Researcher: What surface does this antibody Fv cover on its target, the DUF306 domain-containing protein from Rhodobacterales?

The target sequence: MKFLLASLAFALSLSACQKDETISGVSGPDDQWLLVRMNDVPVETPITLTFPETGRLAGQAPCNSYFGEQTAPLPWFETGAVGATRRACPEMELEGRYFKAFSEMSMIERKGDTLLLSNDSGGELEYRLQ

The starting Fv: VH: QVQLVQSGAEVKKPGESVKVSCKASGYTFRMPLAHWVRQAPGQGLEWMGWIMVFSGDAQYNEKFKGRVTITADKSTSTAYMELSSLRSEDTAVYYCARGAPSLAYWGQGTTVTVSS VL: DIQMTQSPSSLSASVGDRVTITCKASQNINKYLAWYQQKPGKAPKLLISSNNKLQSGVPSRFSGSGSGTDFTLTISSLQPEDFATYFCQQSYSIPFTFGQGTKVEIK

Computed backbone of the complex, before any changes:
């Protein structure tokens, strides 16, 4: 069983020599990122970000789930149109601030269990791997 | 708003090293990428590498293969580029630049002359 | 490495002329293309980012177009201060690479 998995993994590695140049090349579909800081402010309301497949992003904002494309090569980050469900909830103001900040990010980097989105205006969104 | 001020001109001999500094002022070190670009006399522009100022992670043009080191000091908003084992073809103006994904702000340039 | 090829290497033009400079990438670089202006003895100045986004303070006579591998900088009505060398640059992947430059001279 171990050797069969190793053989499959080796073959998949050879097939995947066409590198995924996007964030999904360094953040797999099972990695869930929890927002811990927006600029200098800690965030305690659960907000998540995932990269479920090449060219895609998804997550849970305070009130709504969201999804979109992420096709920019690393280290660039660029959201296109972000789709979201349309629920109202008490945290709508925080959700609005999150989506505004999220749309303004231009770089993404992973360092261990930390994911950082940033831009040239000093904006930052810091996430932790769950 | 961002002003990038580089260290002064240098005259070097082959085999020596040079270290150029680039201090950001005005708006501070909020821009996450610091680049180094050089231009030989009468020639085009050549990207040497960058550093992600907050993490300290640097990446380099393989052309310089182990001869270039880019560092940053966040407390002084200063980036550095050191080029070792200098050759006459390293004679150039060396620019620091900031911005992502494009180089929106440029230093004034530092002339490095390598002559035997 | 991604090769960036500019055309022409130089051109002569008169004030008021429409000037077109092209840049071709050796592979698809999406919109990750910038244009710079450089005058003798000065650092380059960013004109256009992400193919077609005009930088703040740059006159609207400058525009960028194209995508993928073929890109164009247009100066709609050349002014005396526009006589300079122009460079394209890809920022799709490292090493970032520049075109060889296009010198725009007075006719």
């Amino acid at each position: 069983m171990k050797f069969l998995l190793a053989s499959l993994a080796f073959a998949l590695s050879l097939s995947a020599c066409q590198k995924d140049e996007t964030i999904s090349g360094v953040s797999g579909p099972d990695d869930q990122w929890l927002l811990v800081r927006m600029n200098d402010v800690p965030v305690e309301t659960p907000i998540t970000l995932t990269f479920p497949e090449t060219g895609r992003l998804a997550g849970q904002a305070p009130c709504n789930s969201y999804f979109g494309e992420q096709t920019a090569p690393l280290p660039w980050f660029e959201t296109g149109a972000v789709g979201a469900t349309r629920r109202a909830c008490p945290e709508m103001e925080l959700e609005g601030r999150y989506f505004k900040a999220f749309s303004e990010m231009s770089m993404i980097e992973r360092k261990g269990d930390t994911l950082l989105l940033s831009n040239d205006s000093g904006g930052e969104l810091e996430y932790r791997l769950q | 708003q961002v002003q990038l001020v580089q260290s002064g001109a240098e005259v070097k001999k082959p085999g020596e090293s040079v270290k150029v500094s680039c201090k950001a002022s005005g708006y501070t070190f909020r821009m996450p990428l610091a680049h180094w670009v050089r231009q030989a006399p009468g020639q085009g522009l050549e990207w040497m590498g960058w550093i992600m100022v907050f993490s300290g992670d640097a990446q380099y043009n393989e052309k310089f293969k182990g001869r270039v080191t880019i560092t940053a000091d966040k407390s002084t908003s200063t980036a550095y580029m050191e080029l070792s084992s200098l050759r006459s073809e390293d004679t150039a103006v060396y620019y620091c630049a900031r911005g992502a994904p494009s180089l929106a702000y440029w230093g004034q340039g530092t002339t490095v002359t390598v002559s035997s | 490495d991604i090769q960036m090829t500019q055309s022409p290497s130089s051109l002569s033009a008169s004030v008021g002329d429409r000037v077109t400079i092209t840049c071709k990438a050796s592979q698809n670089i999406n919109k990750y293309l910038a244009w710079y202006q450089q005058k003798p003895g000065k650092a380059p100045k960013l004109l256009i980012s992400s193919n077609n986004k005009l930088q703040s303070g740059v006159p609207s006579r400058f525009s960028g177009s194209g995508s993928g591998t073929d890109f164009t900088l247009t100066i709609s009505s050349l002014q005396p201060e526009d006589f300079a060398t122009y460079f394209c640059q890809q920022s799709y992947s490292i090493p970032f690479t520049f075109g060889q430059g296009t010198k725009v001279e007075i006719k």

Modeller: It covers a stretch of strands and the loops beside them. Target Pro75, Trp76 and Met107 offer a nonpolar patch, with charged Glu78, Glu109, Lys111 and Asp120 around it. All structures and outcomes here are predictions from a modelled interface, not measurements. Binder residues carry HC for the heavy chain or LC for the light chain, and unprefixed residues are the target's. Numbering runs sequentially along each chain.

Researcher: What does LC S91G, in CDR-L3, do to the starting design?

Modeller: The modelled interaction gets much weaker. Glycine keeps the backbone hydrogen bond that serine makes to Trp76. Nearby, LC Tyr92 gains a backbone hydrogen bond to Trp76, while LC Tyr32 loses contact with Pro73. These small shifts hardly explain the drop, though glycine may make the loop too flexible. The starting design remains the running best.

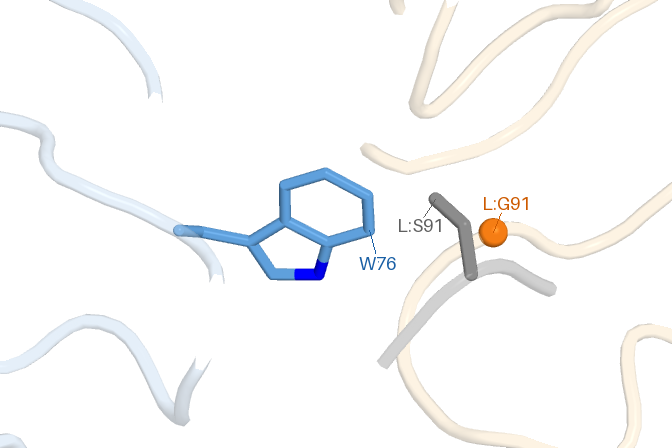
LC S91G beside target Trp76, with the old side chain in gray, the new one in orange and the target's residues in blue. Throughout, dashed lines are the polar contacts of just the one model drawn; the text goes by what most predictions agree on, which may be fewer bonds.

Researcher: And HC M52L, in CDR-H2?

Modeller: This gives a stronger modelled interaction and becomes the running best. Methionine lies against Pro75, Met107 and Glu109, and the shorter, branched leucine keeps Pro75 and Glu109. HC Phe54 gains contact with Lys111 and LC Lys53 forms a salt bridge with Glu78, although HC Ser55 loses its backbone hydrogen bond to Lys111. Leucine may let the surrounding loops settle more favorably.

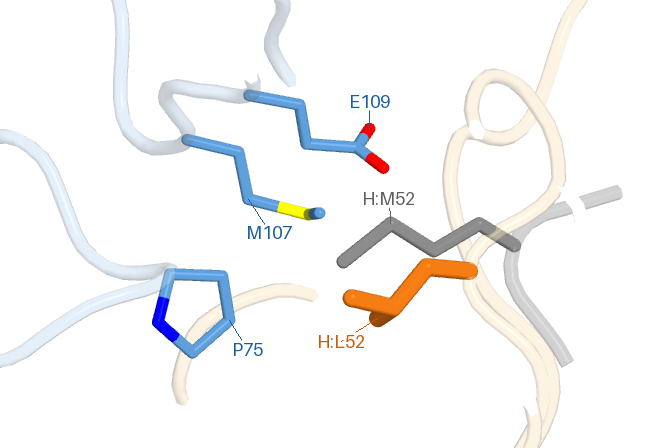
HC M52L with target Pro75, Met107 and Glu109.

Researcher: How does HC P101R, in CDR-H3, fare?

Modeller: The modelled interaction gets stronger, so this mutation is carried forward with HC M52L. Proline only rests against Trp76, whereas arginine keeps that contact and adds a salt bridge to Glu78. LC Tyr32 also gains a hydrogen bond to Glu78, as LC Lys31 loses its salt bridge there, and HC Ala100 rearranges its contacts. Arginine probably suits the site because it can lie along an aromatic ring while bringing positive charge to an acid.

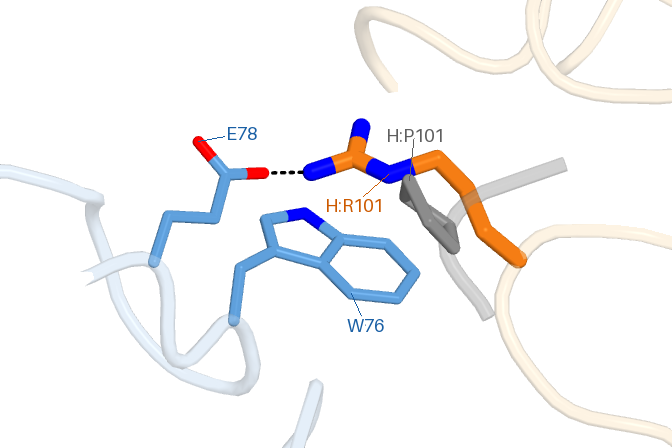
HC P101R with target Trp76 and Glu78.

Researcher: What about HC R101F at the same position?

Modeller: It makes the modelled interaction far weaker, and arginine stays. The mutant cannot be placed reliably on the target, so its contacts are unknown. Phenylalanine cannot form the salt bridge to Glu78, but neither can the earlier proline, which suggests that the bulky ring also fits poorly.

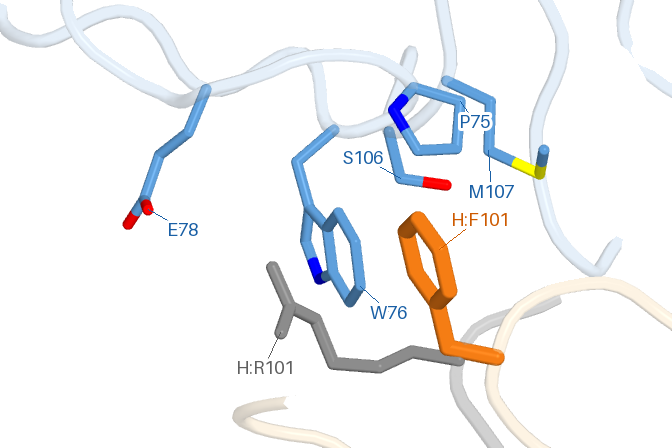
HC R101F with target Pro75, Trp76, Glu78, Ser106 and Met107.

Researcher: Suppose HC L52R and HC F54L in CDR-H2 come with HC A100Y in CDR-H3?

Modeller: The modelled interaction becomes much weaker, and none is kept. In the running best, HC Leu52 touches Pro75 and Glu109, HC Phe54 spreads over Glu109, Lys111, Thr114 and Leu116, and HC Ala100 sits against Met107 and Asp120. The mutant has no dependable arrangement to compare. Crowding or lost nonpolar contact is plausible, but no single mutation can be blamed.

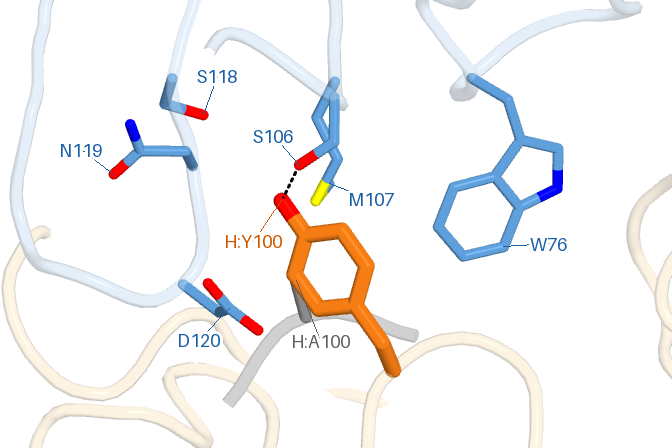
HC A100Y with target Trp76, Met107, Ser118 and Asp120 among the surrounding residues.

Researcher: What happens with HC R30Y and HC M31Q in CDR-H1, plus HC L52R?

Modeller: A much weaker modelled interaction results, leaving the running best unchanged. Tyrosine touches Ser121 and Gly122 but lacks the salt bridges of HC Arg30 to Asp40 and Glu124. Glutamine makes no lasting contact where HC Met31 meets Asp120 and Ser121. HC Arg52 adds a salt bridge to Glu109, yet that apparently cannot offset the combined losses.

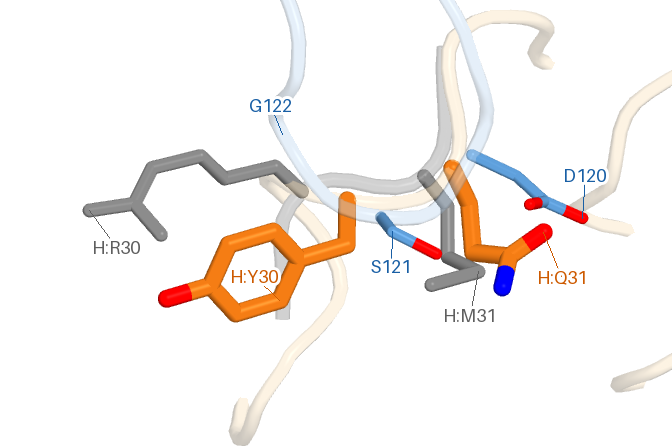
HC R30Y and HC M31Q near target Asp120, Ser121 and Gly122, with the old binder overlaid on the new pose.

Researcher: Does HC S55T, in CDR-H2, make a difference?

Modeller: The modelled interaction stays about the same, so serine remains. Serine hydrogen-bonds to Glu109, including through the backbone, while threonine simply rests against it. The contact from the larger side chain may compensate, or those hydrogen bonds may contribute little.

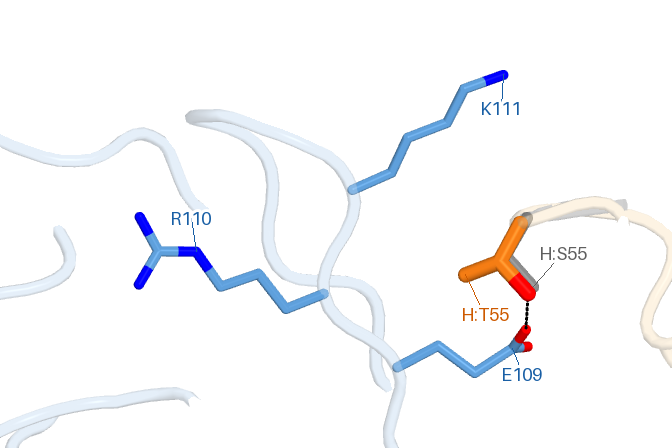
HC S55T with target Glu109, Arg110 and Lys111.

Researcher: And next door, HC G56D?

Modeller: There is no clear change in the modelled interaction, and the mutation is left behind. Glycine has no consistent contact with the target, whereas aspartate forms a salt bridge to Lys111. Pairing charges means giving up some of their contact with water, which may cancel the benefit here.

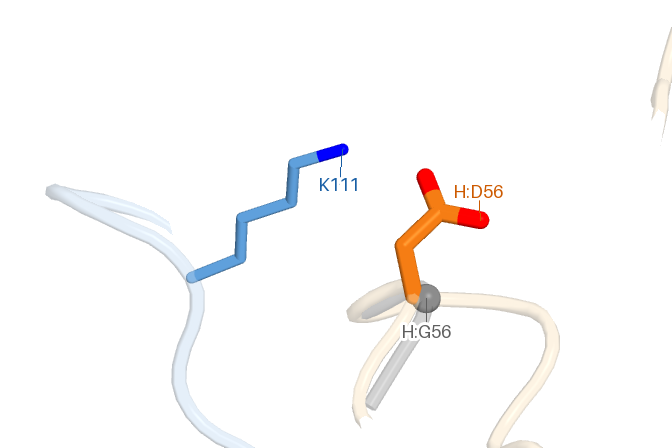
HC G56D with target Lys111.

Researcher: What does aspartate do one position earlier, as HC S55D?

Modeller: There the modelled interaction gets weaker, so the running best keeps serine. The hydrogen bonds to Glu109 disappear, and although aspartate touches Lys111, its negative charge sits close to that of Glu109. Since threonine loses the same bonds without an evident penalty, repulsion is the likelier cause.

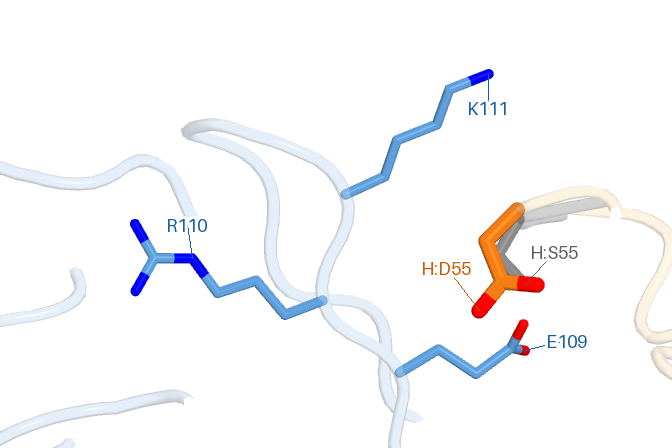
HC S55D with target Glu109, Arg110 and Lys111.

Researcher: How about HC R101Y together with LC Y32F in CDR-L1 and LC F96Y in CDR-L3?

Modeller: This mutant's modelled interaction is far weaker, and it is set aside. Its placement is too uncertain to assign contacts. The mutations remove the groups through which HC Arg101 and LC Tyr32 engage Glu78, and add a hydroxyl to LC Phe96, which lies against Trp76. The result resembles that of HC R101F, though the light-chain mutations may contribute too.

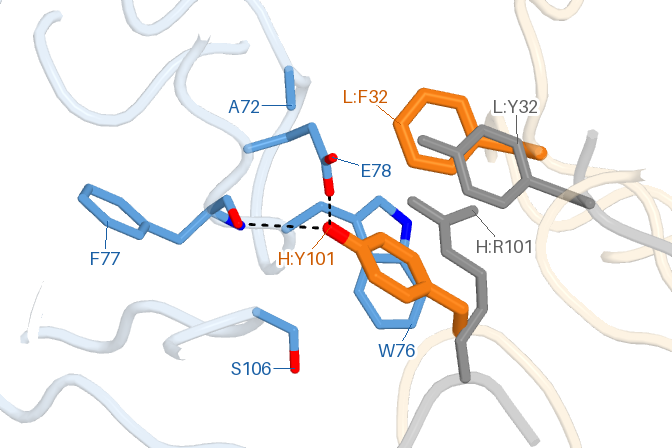
HC R101Y and LC Y32F with target Ala72, Trp76, Phe77, Glu78 and Ser106.

Researcher: And the combination of HC R30S and HC P32I in CDR-H1 with HC R101I?

Modeller: Again the modelled interaction gets much weaker, and nothing carries forward. No trustworthy pose emerges. Serine and isoleucine cannot replace the arginines' salt bridges to Asp40, Glu124 and Glu78, and replacing HC Pro32 may disturb its fit against Met107 and Ser118. These effects cannot be separated here.

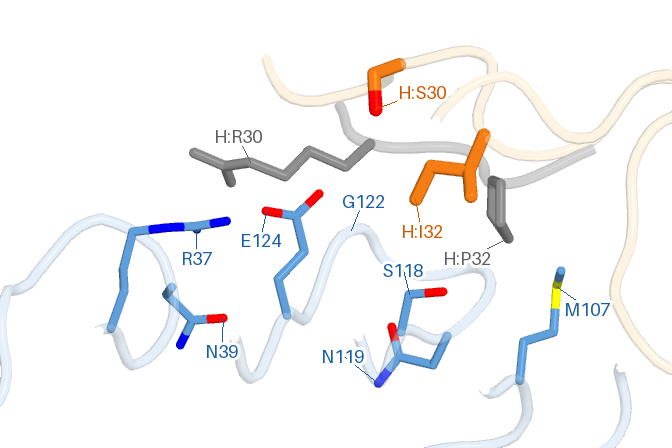
HC P32I and HC R30S near target Arg37, Met107, Ser118, Gly122 and Glu124.

Researcher: What does HC P32S do alone?

Modeller: It leaves the modelled interaction weaker, so proline stays. Serine fails to maintain proline's contacts with Met107 and Ser118. Its neighbours lose contacts too, HC Arg30 with Gly122 and HC Met31 with Ser121. Proline's ring probably both supplies nonpolar surface and holds CDR-H1 in shape.

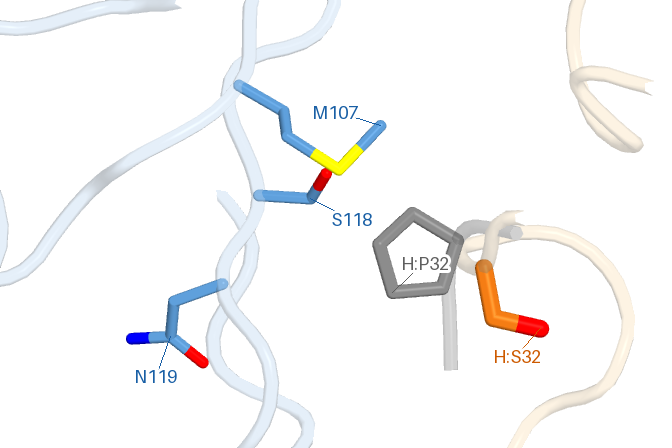
HC P32S with target Met107, Ser118 and Asn119.

Researcher: In the same loop, how does HC R30K compare?

Modeller: The modelled interaction is essentially unchanged, and arginine is retained. Lysine preserves the salt bridges to Asp40 and Glu124 and the contact with Gly122, and also lies against Glu124. Both side chains sit near the positive Arg37. A long, positively charged side chain seems sufficient here, whichever group carries the charge.

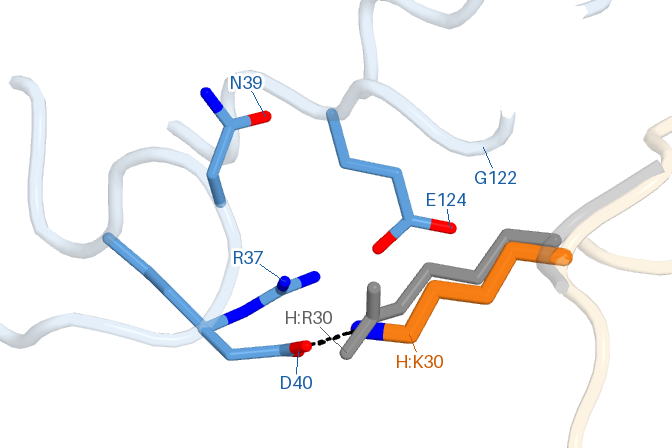
HC R30K with target Arg37, Asn39, Asp40, Gly122 and Glu124.

Researcher: What comes of HC L33I in CDR-H1 with HC V53L and HC S55T in CDR-H2?

Modeller: Together they make the modelled interaction stronger, and all three enter the running best. HC Ile33 touches Trp76 and Met107 just as leucine does, and neither residue at HC position 53 holds a contact with the target. HC Thr55 rests against Glu109 and hydrogen-bonds to it, without serine's backbone bond. HC S55T alone is neutral, so the gain presumably involves the other mutations, perhaps through loop shape. The contacts do not settle how.

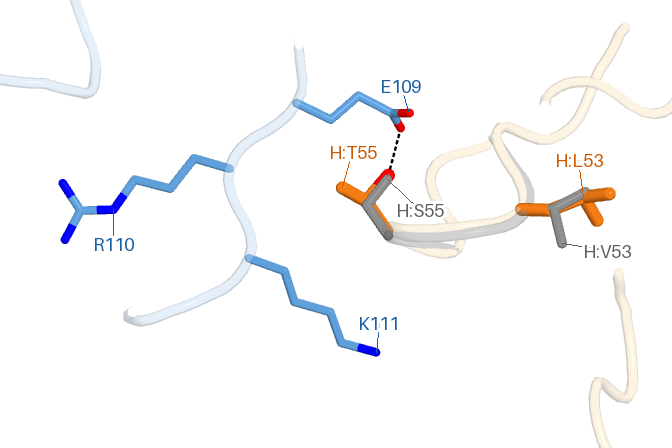
HC S55T and HC V53L with target Glu109, Arg110 and Lys111.

Researcher: What if HC F54L and HC A100I accompany HC R101P?

Modeller: The modelled interaction turns much weaker, so the running best stands. The binder shifts on the target. HC Leu54 touches Glu124 instead of the strand surface that phenylalanine covers, and proline keeps Trp76 but gives up the Glu78 salt bridge. HC Arg30 also loses Asp40. HC Ile100 reaches beyond alanine's Met107 to Trp76, Ser106 and Asp120, and CDR-H2 gains bonds to Lys111, but these additions apparently do not repay the losses.

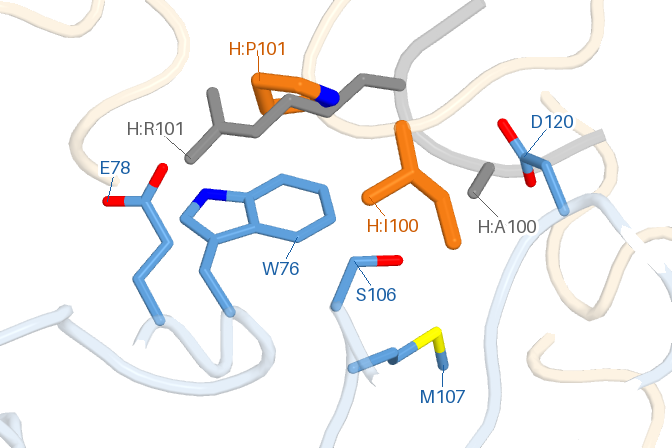
HC A100I and HC R101P with target Trp76, Glu78, Ser106, Met107 and Asp120.

Researcher: And HC W50V, in CDR-H2?

Modeller: With valine the modelled interaction is far weaker, and tryptophan stays. Its broad ring lies against Pro75 and Trp76, while valine makes no sustained contact. CDR-H1 also loses contacts with Ser121 and Gly122. Despite a new salt bridge from LC Lys31 to Glu78, the small side chain probably leaves a costly gap over the nonpolar patch.

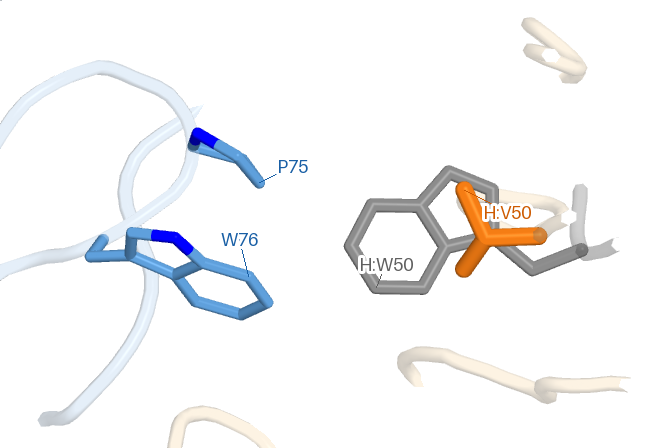
HC W50V with target Pro75 and Trp76.

Researcher: Which design is best overall?

Modeller: The one carrying HC L33I, M52L, V53L, S55T and P101R, with the light chain unchanged. Its modelled interaction is much stronger than that of the start, and its interface is predicted with confidence.

Its sequence: VH: QVQLVQSGAEVKKPGESVKVSCKASGYTFRMPIAHWVRQAPGQGLEWMGWILLFTGDAQYNEKFKGRVTITADKSTSTAYMELSSLRSEDTAVYYCARGARSLAYWGQGTTVTVSS VL: DIQMTQSPSSLSASVGDRVTITCKASQNINKYLAWYQQKPGKAPKLLISSNNKLQSGVPSRFSGSGSGTDFTLTISSLQPEDFATYFCQQSYSIPFTFGQGTKVEIK

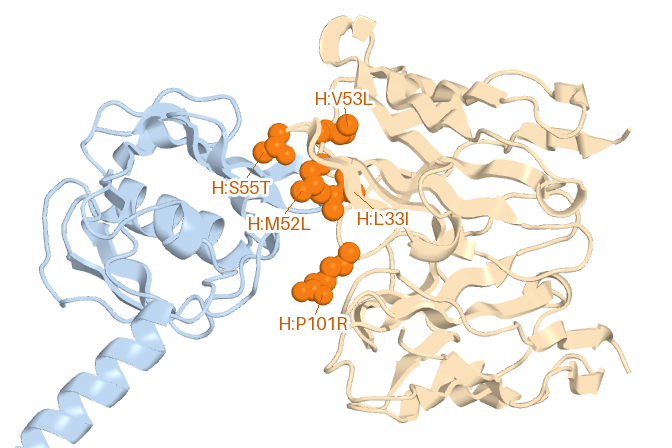
The whole final complex, with the target in pale blue, the binder in pale orange and side chains that differ from the start as orange spheres.

Researcher: So what does this target want from a binder?

Modeller: The predictions favor nonpolar cover over Pro75, Trp76 and Met107: a large aromatic at HC Trp50, supported by HC Pro32, HC Ile33, HC Leu52 and LC Phe96. They favor positive side chains facing the acids, with HC Arg101 at Glu78 and either arginine or lysine at HC position 30 for Asp40 and Glu124. Beside Glu109, HC position 55 suits a neutral serine or threonine. Aromatic HC Phe54, small HC Ala100 and the hydroxyl of LC Tyr32 look worth keeping, though they are only changed in combinations.

The predictions argue against shrinking HC Trp50, placing phenylalanine at HC position 101, putting an acid at HC position 55, or risking looser loops with serine at HC position 32 or glycine at LC position 91.